# Editing an antibody Fv against a Spy/CpxP family chaperone

The target is a Spy/CpxP family protein refolding chaperone from Paraburkholderia. The site considered here is almost entirely helical and mixes charged, polar and nonpolar side chains.

Target sequence: MKELHAELKITPAEEDQWAKVADVMRNHAKTVDDLIQRRHDNAQQQNAVENLQSWNEIARANAEGSKAMLDAFSALYTSMPDSQKKLADAAFRPTEAHTK

Starting antibody Fv: VH: EVQLVESGAEVKKPGASVKVSCKASGYTFTYGYMHWVRQAPGQRLEWMGWISPILDTTKYSQKFQDRVTITRDTSASTAYMELSSLRSEDTAIYYCARTPGWTFFNIGPLTGNALAYWGQGTLVTVSS VL: QSALTQPASVSGSPGQSITISCTGTSSDLGGNYYVSWFQQHPGKAPKLMLYDDSKRASGVSSRFSGSKSGNTASLTISGLQAEDEADYYCSSSRYRSKTVFGGGTKLTVL

Computed backbone of the complex, before any changes:
Amino acid sequence: MKELHAELKITPAEEDQWAKVADVMRNHAKTVDDLIQRRHDNAQQQNAVENLQSWNEIARANAEGSKAMLDAFSALYTSMPDSQKKLADAAFRPTEAHTK
Amino acid sequence: EVQLVESGAEVKKPGASVKVSCKASGYTFTYGYMHWVRQAPGQRLEWMGWISPILDTTKYSQKFQDRVTITRDTSASTAYMELSSLRSEDTAIYYCARTPGWTFFNIGPLTGNALAYWGQGTLVTVSS
Amino acid sequence: QSALTQPASVSGSPGQSITISCTGTSSDLGGNYYVSWFQQHPGKAPKLMLYDDSKRASGVSSRFSGSKSGNTASLTISGLQAEDEADYYCSSSRYRSKTVFGGGTKLTVL
């Protein structure tokens, strides 16, 4: 199992805070999916400025989602014991980027 | 590494249902889309539908929409395809296939529209 | 569900180039639809070769190239080798949309 919940070994006591993190992830996914679809639907009709505006909208959505994730995850992380914080540190480390 | 492992071969009678599973590993299961594609012996690939595991939303091929149900269990990193009211024409290999999609930490351009990863296929035989 | 049109078979000799066509309509291939190409050897799952009309999947030889013009996409294989003998399928899709496959082309290397 490679799901983040399992990777972090979220405990029953942490489930309420985890639910907030999961909601942020789900809301961000919906927002980005909707923007990506609009971009693809309009691809043949966009001039260069409109294309850049579309990219900017997605970049802003990702920045807002990253901030929301930071806020929700920081609250959870602060309550974690040190052994669990080490799991979280490993899960977010860029060396995992060799995944595909 | 990304792996999609499907459940074993099935033999069914006409009128029954079949549920094929696809267990994912090596990536964040809730990101991207899981597709189901079938191939009857000697025939072309047919797209059946997809699921977004994070949103729990689906889209079905018009041909199959009345008989197919695609679901997932995010805690098991597994997608399912159930096809009901089986006929002999449903004898085929059923594949799961994944678009890599975006991840929460990958904010680059759209990359996930291609069916880059495939399961090994599940043979379903429908015989009277 | 309509299928994209591919020739049933093509053949070539080692070292030659061949092209496989994939034809649809403005509602399933032309316009803002993206074309992928898959290679399938007997008894194996399809393997993605090309996506987004012309981009090669990771690890795919530069002998494989693709293009799209109007309602027709093309896969070109240069420097034909024995292992290129397989079935080839095109597909077209948009983000969060249906996927339409072609009928498949059997490539024989003589």
């Amino acid at each position: 199992m490679k799901e983040l919940h399992a990777e972090l070994k979220i405990t029953p006591a942490e489930e309420d805070q985890w639910a907030k993190v999961a909601d942020v992830m789900r809301n961000h996914a919906k927002t980005v999916d909707d923007l990506i679809q609009r971009r693809h639907d309009n691809a043949q009709q966009q001039n260069a400025v409109e294309n850049l505006q579309s990219w900017n909208e997605i970049a802003r959505a990702n920045a807002e989602g990253s901030k929301a994730m930071l806020d929700a995850f920081s609250a959870l992380y602060t309550s974690m014991p040190d052994s669990q914080k080490k799991l979280a540190d490993a899960a977010f480390r860029p060396t995992e980027a060799h995944t595909k | 590494e990304v792996q999609l492992v499907e459940s074993g071969a099935e033999v069914k009678k006409p009128g029954a249902s079949v549920k094929v599973s696809c267990k994912a590993s090596g990536y964040t299961f809730t990101y991207g889309y899981m597709h189901w594609v079938r191939q009857a012996p000697g025939q072309r690939l047919e797209w059946m539908g997809w699921i977004s595991p994070i949103l729990d939303t689906t889209k079905y091929s018009q041909k199959f929409q009345d008989r197919v149900t695609i679901t997932r269990d995010t805690s098991a990193s597994t997608a399912y395809m159930e096809l009901s009211s089986l006929r002999s024409e449903d004898t085929a290999i059923y594949y799961c296939a994944r678009t890599p999609g975006w991840t929460f930490f990958n904010i680059g351009p759209l990359t996930g529209n291609a069916l880059a990863y495939w399961g090994q296929g599940t043979l379903v035989t429908v015989s009277s | 569900q309509s299928a994209l049109t591919q020739p049933a078979s093509v053949s070539g000799s080692p070292g030659q180039s061949i092209t496989i066509s994939c034809t649809g309509t403005s509602s399933d291939l032309g316009g803002n639809y993206y074309v992928s190409w898959f290679q399938q050897h007997p008894g194996k799952a399809p393997k993605l070769m090309l996506y987004d009309d012309s981009k090669r999947a990771s690890g795919v030889s530069s002998r494989f190239s693709g293009s799209k013009s109007g309602n027709t996409a093309s896969l070109t294989i240069s420097g034909l080798q024995a292992e290129d003998e397989a079935d080839y399928y095109c597909s077209s899709s948009r983000y969060r949309s249906k996927t339409v496959f072609g009928g498949g082309t059997k490539l024989t290397v003589l």

All structures and outcomes below are computed predictions, and none has been measured in an experiment. Antibody residues are marked heavy or light and numbered sequentially along each chain, rather than by an antibody numbering scheme.

## 1. Heavy S52F

Heavy S52F replaces a small polar residue in CDR-H2 with an aromatic one. The starting design has no reliable pose, so the serine's contacts are unknown. Predicted affinity rises sharply, and this variant becomes the working design. The phenylalanine rests against target D33, probably supplying packing surface that serine lacks.

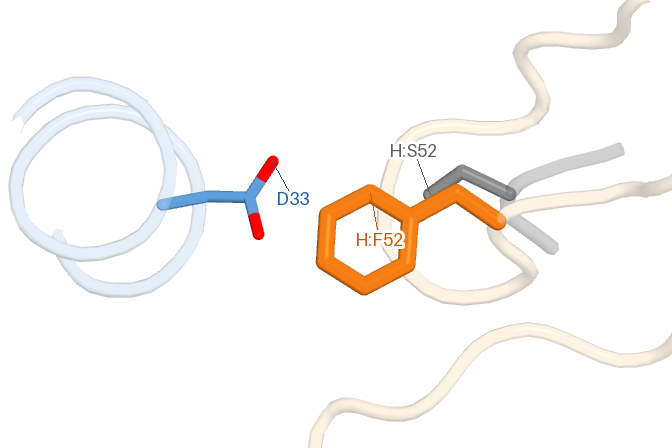
Heavy S52F beside target D33, with the old side chain in gray, the new one in orange and the target in blue. In every panel, a dashed line is a polar contact in that particular model; a bond that most other predictions lack is treated as absent in the text.

## 2. Light Y33S and R96K

Light Y33S changes a CDR-L1 residue with no stable target contact. Light R96K replaces a CDR-L3 arginine that forms salt bridges with target D33 and D34 and a hydrogen bond to Q37. The pair is predicted to impair binding and is dropped. Lysine keeps those interactions and serine adds none, but heavy F29, F104 and I107 lose contacts. The local contacts do not explain the decline.

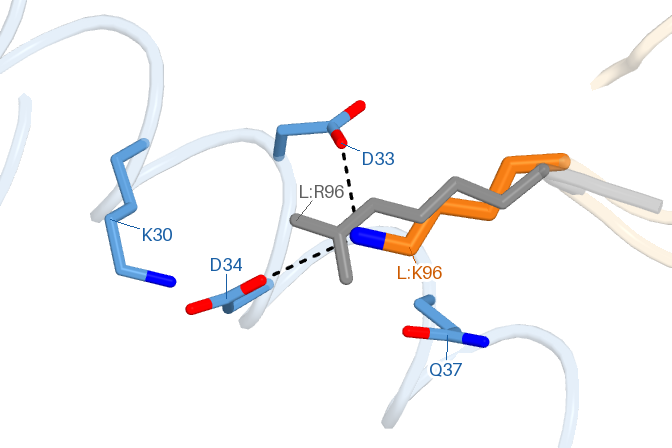
Light R96K with target K30, D33, D34 and Q37.

## 3. Light N32E and Y33I

In CDR-L1, light N32E replaces an asparagine hydrogen-bonded to the backbone of target D41, and light Y33I changes its unengaged neighbor. Predicted affinity falls steeply, and neither edit is kept. Glutamate touches target D41 without the hydrogen bond, while heavy F29 and I54 lose packing. An acid that cannot donate that bond, placed beside another acid, is a plausible cause, though the edits are not separated.

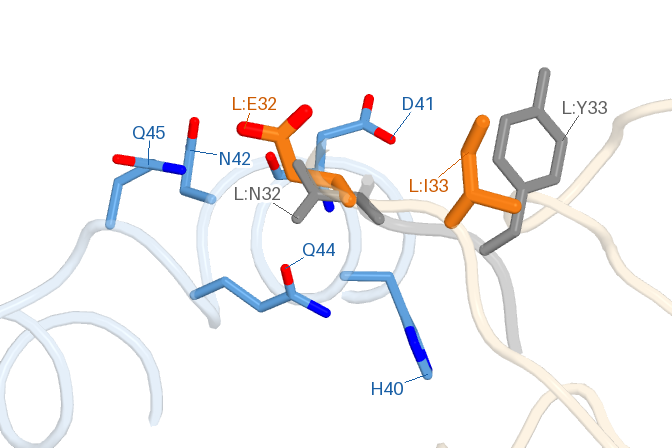
Light N32E and Y33I with target H40, D41, N42, Q44 and Q45.

## 4. Heavy Y31N and I54D

Heavy Y31N removes a CDR-H1 ring lying against target A29. Heavy I54D puts an acid in CDR-H2 where isoleucine meets target M1, R26 and A29. Together they are predicted to impair binding severely, and the working design stands. No reliable pose remains, perhaps because both edits remove nonpolar surface from the same patch.

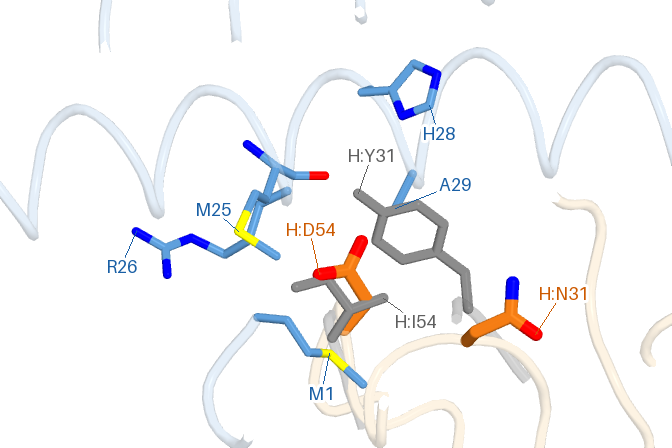
Heavy Y31N and I54D, overlaid on the earlier design's pose, with target M1, M25, R26, H28 and A29.

## 5. Heavy I54V and light Y33L

Heavy I54V trims the side chain touching target M1, R26 and A29, while light Y33L alters a position with no lasting contact. Predicted affinity is essentially unchanged, and the variant is not adopted. Valine reaches the same residues and leucine stays unengaged, suggesting that a slightly smaller hydrophobe suffices at heavy 54.

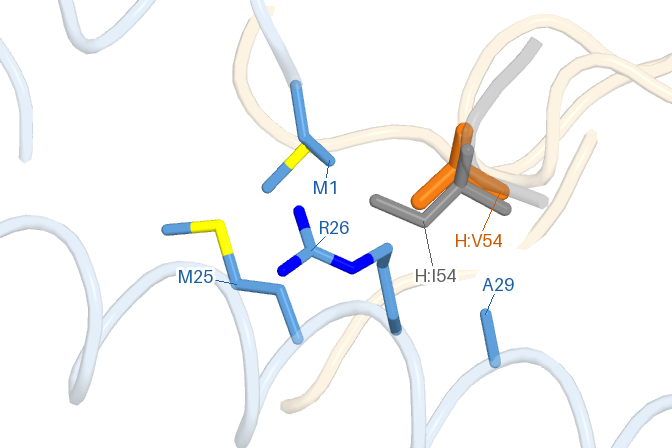
Heavy I54V with target M1, M25, R26 and A29.

## 6. Heavy Y31D

Heavy Y31D exchanges the ring on target A29 for a short acid. Predicted affinity falls, so tyrosine stays. Aspartate makes no stable contact, heavy F29 leaves target L4 and F92, and heavy I54 leaves target R26. The tyrosine may therefore help seat nearby residues as well as making its own contact.

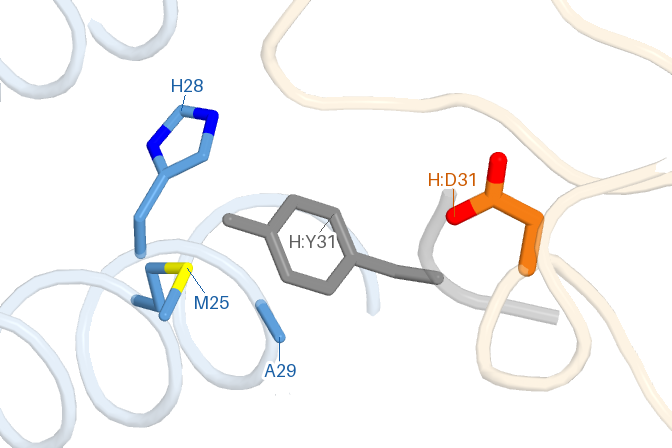
Heavy Y31D with target M25, H28 and A29.

## 7. Heavy Y33W

Heavy Y33W enlarges a CDR-H1 tyrosine that touches and hydrogen-bonds to target D33. The edit is predicted to impair binding greatly and is discarded. Tryptophan only grazes the aspartate, and heavy F29 and Y31 lose packing, although heavy L55 gains some. The bulkier ring probably cannot place its donor where the hydroxyl was.

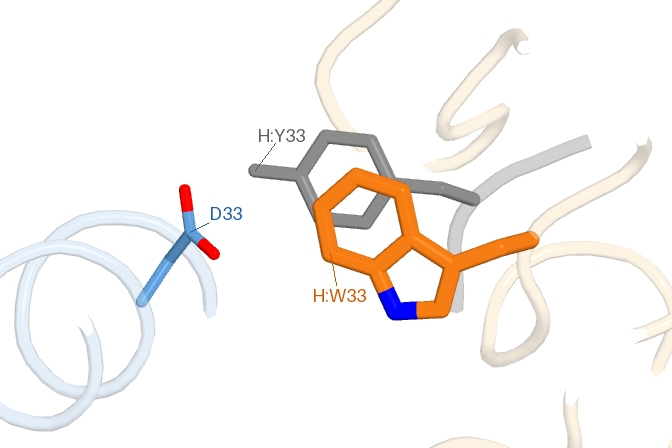
Heavy Y33W with target D33.

## 8. Heavy L55V and G112T

Heavy L55V shortens a CDR-H2 leucine lying against target R26 and K30. Heavy G112T adds a side chain at a CDR-H3 position without stable contact. Predicted affinity holds about level, and the working design is retained. Valine keeps only target K30 and threonine finds no partner, so the leucine's contact with target R26 appears dispensable.

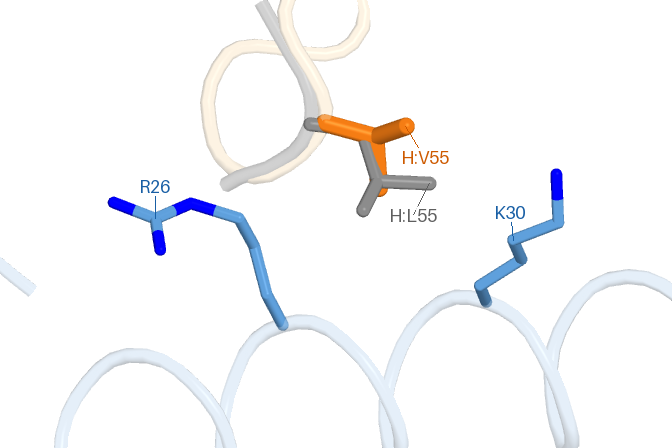
Heavy L55V with target R26 and K30.

## 9. Heavy L55Y and light Y34R

Heavy L55Y enlarges the leucine beside target R26 and K30, and light Y34R replaces a CDR-L1 ring resting on target H40. Predicted affinity falls sharply, and both edits are dropped. The variant has no dependable pose. Crowding at heavy 55 or loss of ring packing against the histidine could be responsible.

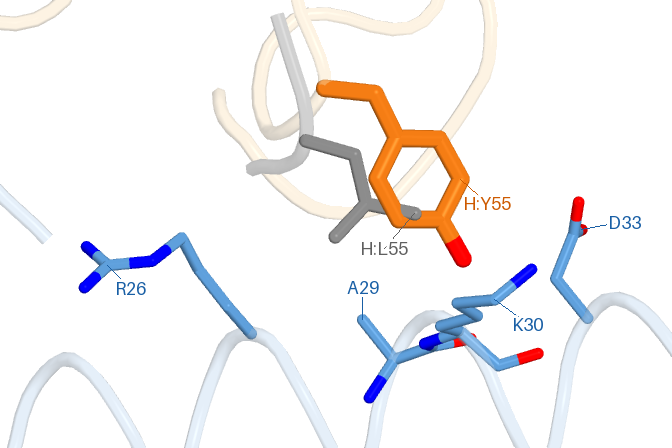
Heavy L55Y with target R26, A29, K30 and D33.

## 10. Heavy Y31M

Heavy Y31M puts a flexible nonpolar chain in place of the ring on target A29. It is predicted to impair binding and is not kept. Methionine scarcely reaches the alanine, and heavy W102 loses its contact with target D33. Hydrophobicity alone seems insufficient here, and the ring's shape may matter.

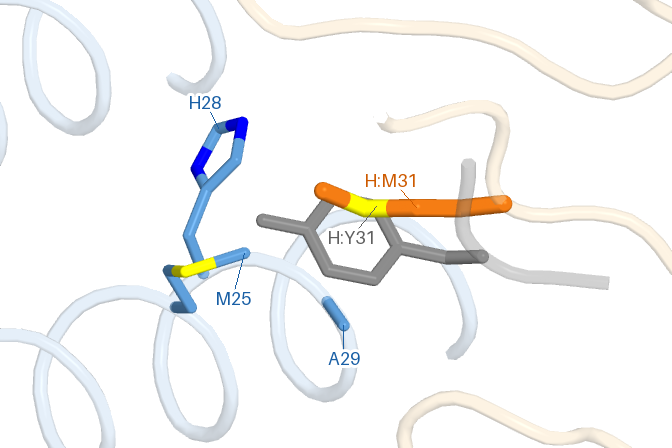
Heavy Y31M with target M25, H28 and A29.

## 11. Heavy Y31L and G108I

Heavy Y31L substitutes a branched hydrophobe for the ring on target A29. Heavy G108I replaces a CDR-H3 glycine that brushes target W55. Predicted affinity falls, leaving the working design in place. Isoleucine now packs against target W55, but leucine hardly meets target A29, and heavy W102 and F104 lose contacts. This fits a preference for tyrosine at heavy 31, although losing the flexible glycine may contribute.

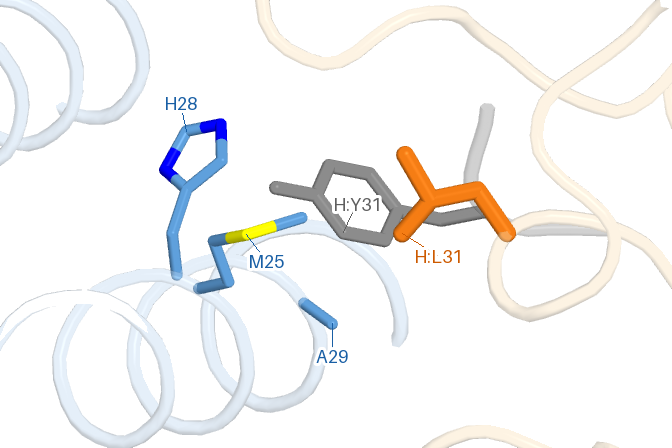
Heavy Y31L with target M25, H28 and A29.

## 12. Heavy Y33R and W102F

Heavy Y33R puts a positive charge where tyrosine hydrogen-bonds to target D33. Heavy W102F shrinks a CDR-H3 ring covering target H28, A29, V32, D33 and I36. The pair is predicted to improve binding, and both edits join heavy S52F in the working design. Arginine forms a salt bridge with target D33, phenylalanine keeps all the ring's partners except H28, and light N32 gains a hydrogen bond to the backbone of target Q44. Charge pairing is a plausible reason, but neither edit is tested alone.

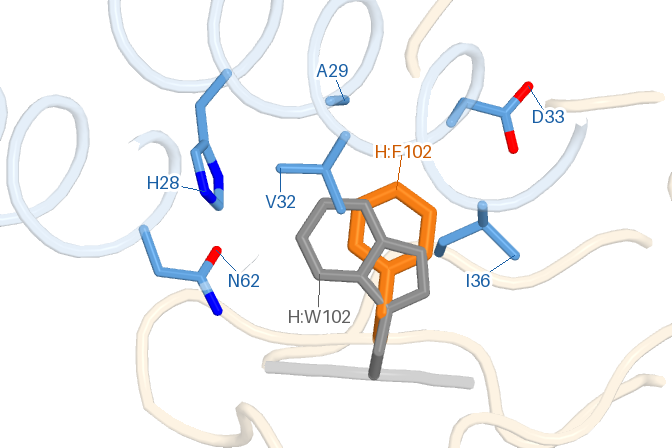
Heavy W102F with target H28, A29, V32, D33, I36 and N62.

## 13. Heavy R33P and F104Y

Heavy R33P replaces the arginine paired with target D33. Heavy F104Y adds a hydroxyl to a CDR-H3 ring nestled among target M25, H28, G65, S66 and M69. Predicted affinity falls steeply, and the variant is set aside. No reliable pose emerges. Proline removes the charge and constrains the backbone, while the hydroxyl may fit poorly in a partly nonpolar pocket, so either could be at fault.

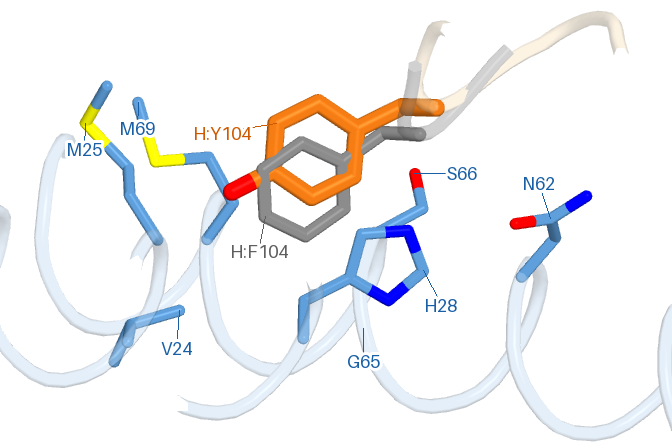
Heavy F104Y with target V24, M25, H28, N62, G65, S66 and M69.

## 14. Heavy D56G and G108N

Heavy D56G in CDR-H2 and heavy G108N in CDR-H3 change residues with no persistent target contact in the working design. Predicted binding is about the same, and neither edit is carried forward. The new residues also lack stable partners, which probably accounts for the tolerance.

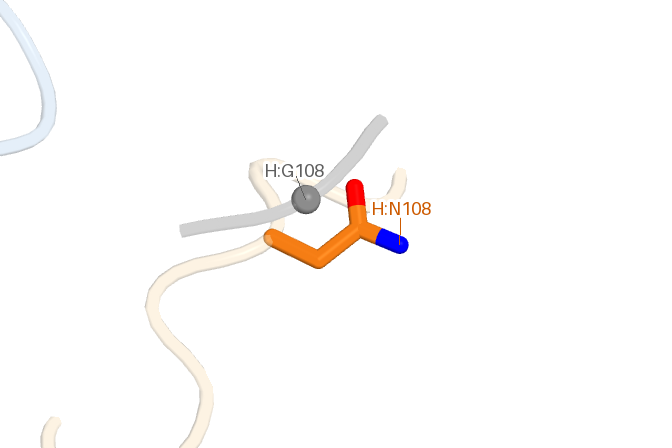
Heavy G108N, with no target residue near enough to be drawn.

## 15. Heavy R33T

Heavy R33T replaces the arginine bridging to target D33 with a short, neutral residue. It is predicted to impair binding severely, so arginine stays. Threonine makes no stable contact, and light R96 loses its salt bridge to target D34 and its hydrogen bond to Q37. Together with the tyrosine, tryptophan and proline results, this suggests that heavy 33 needs a well-placed donor long enough to reach the aspartate.

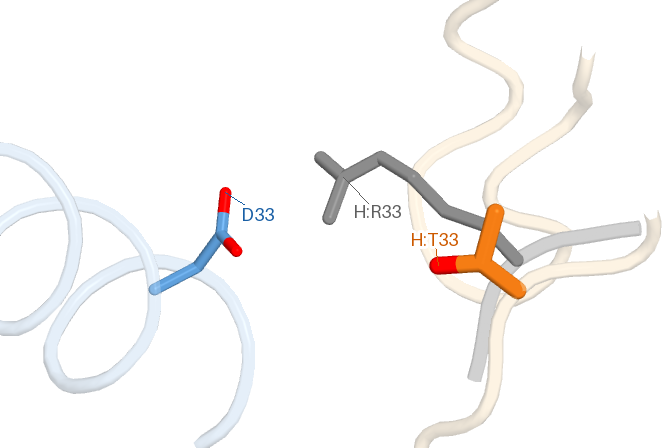
Heavy R33T with target D33.

## The final design and what the target favors

The best design is variant 12, which carries heavy Y33R, S52F and W102F. Its predicted binding is far better than that of the start, and its interface is modelled with moderate confidence.

Final sequence: VH: EVQLVESGAEVKKPGASVKVSCKASGYTFTYGRMHWVRQAPGQRLEWMGWIFPILDTTKYSQKFQDRVTITRDTSASTAYMELSSLRSEDTAIYYCARTPGFTFFNIGPLTGNALAYWGQGTLVTVSS VL: QSALTQPASVSGSPGQSITISCTGTSSDLGGNYYVSWFQQHPGKAPKLMLYDDSKRASGVSSRFSGSKSGNTASLTISGLQAEDEADYYCSSSRYRSKTVFGGGTKLTVL

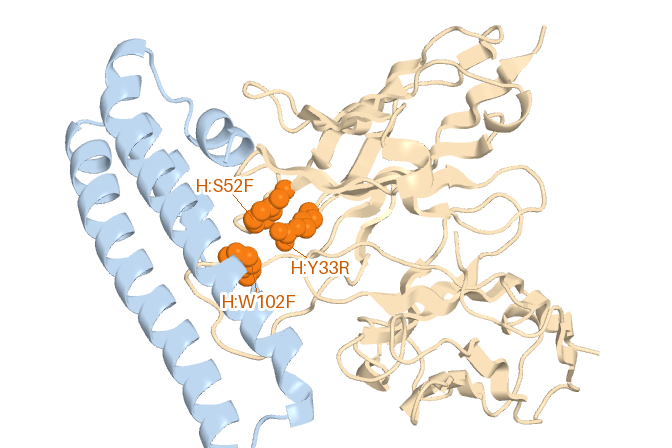
The final complex, with the target in pale blue, the antibody in pale orange and side chains that differ from the start as orange spheres.

The predictions favor a binder that surrounds target D33 with positive charge and aromatic rings. Heavy R33 and light R96 form salt bridges to it, light Y95 adds a hydrogen bond, and heavy F52 and F102 pack alongside. Single edits support heavy F52 and R33 most directly, whereas light Y95 is never varied.

Around target M25 and A29, the predictions favor tyrosine at heavy 31 and isoleucine or valine at heavy 54, with leucine or valine beside it at heavy 55. They also favor keeping heavy F104 in its pocket, light Y34 on target H40 and light N32 at the backbone of target D41, though that evidence comes from paired edits.

The changes to avoid, by these predictions, are short or overly bulky residues at heavy 33 and non-aromatic replacements at heavy 31. Acids at heavy 54 or light 32 and lysine at light 96 are suspect, with less certainty. Edits at the largely unengaged heavy 56, 108 and 112 and light 33 bring no predicted gain in the combinations tried.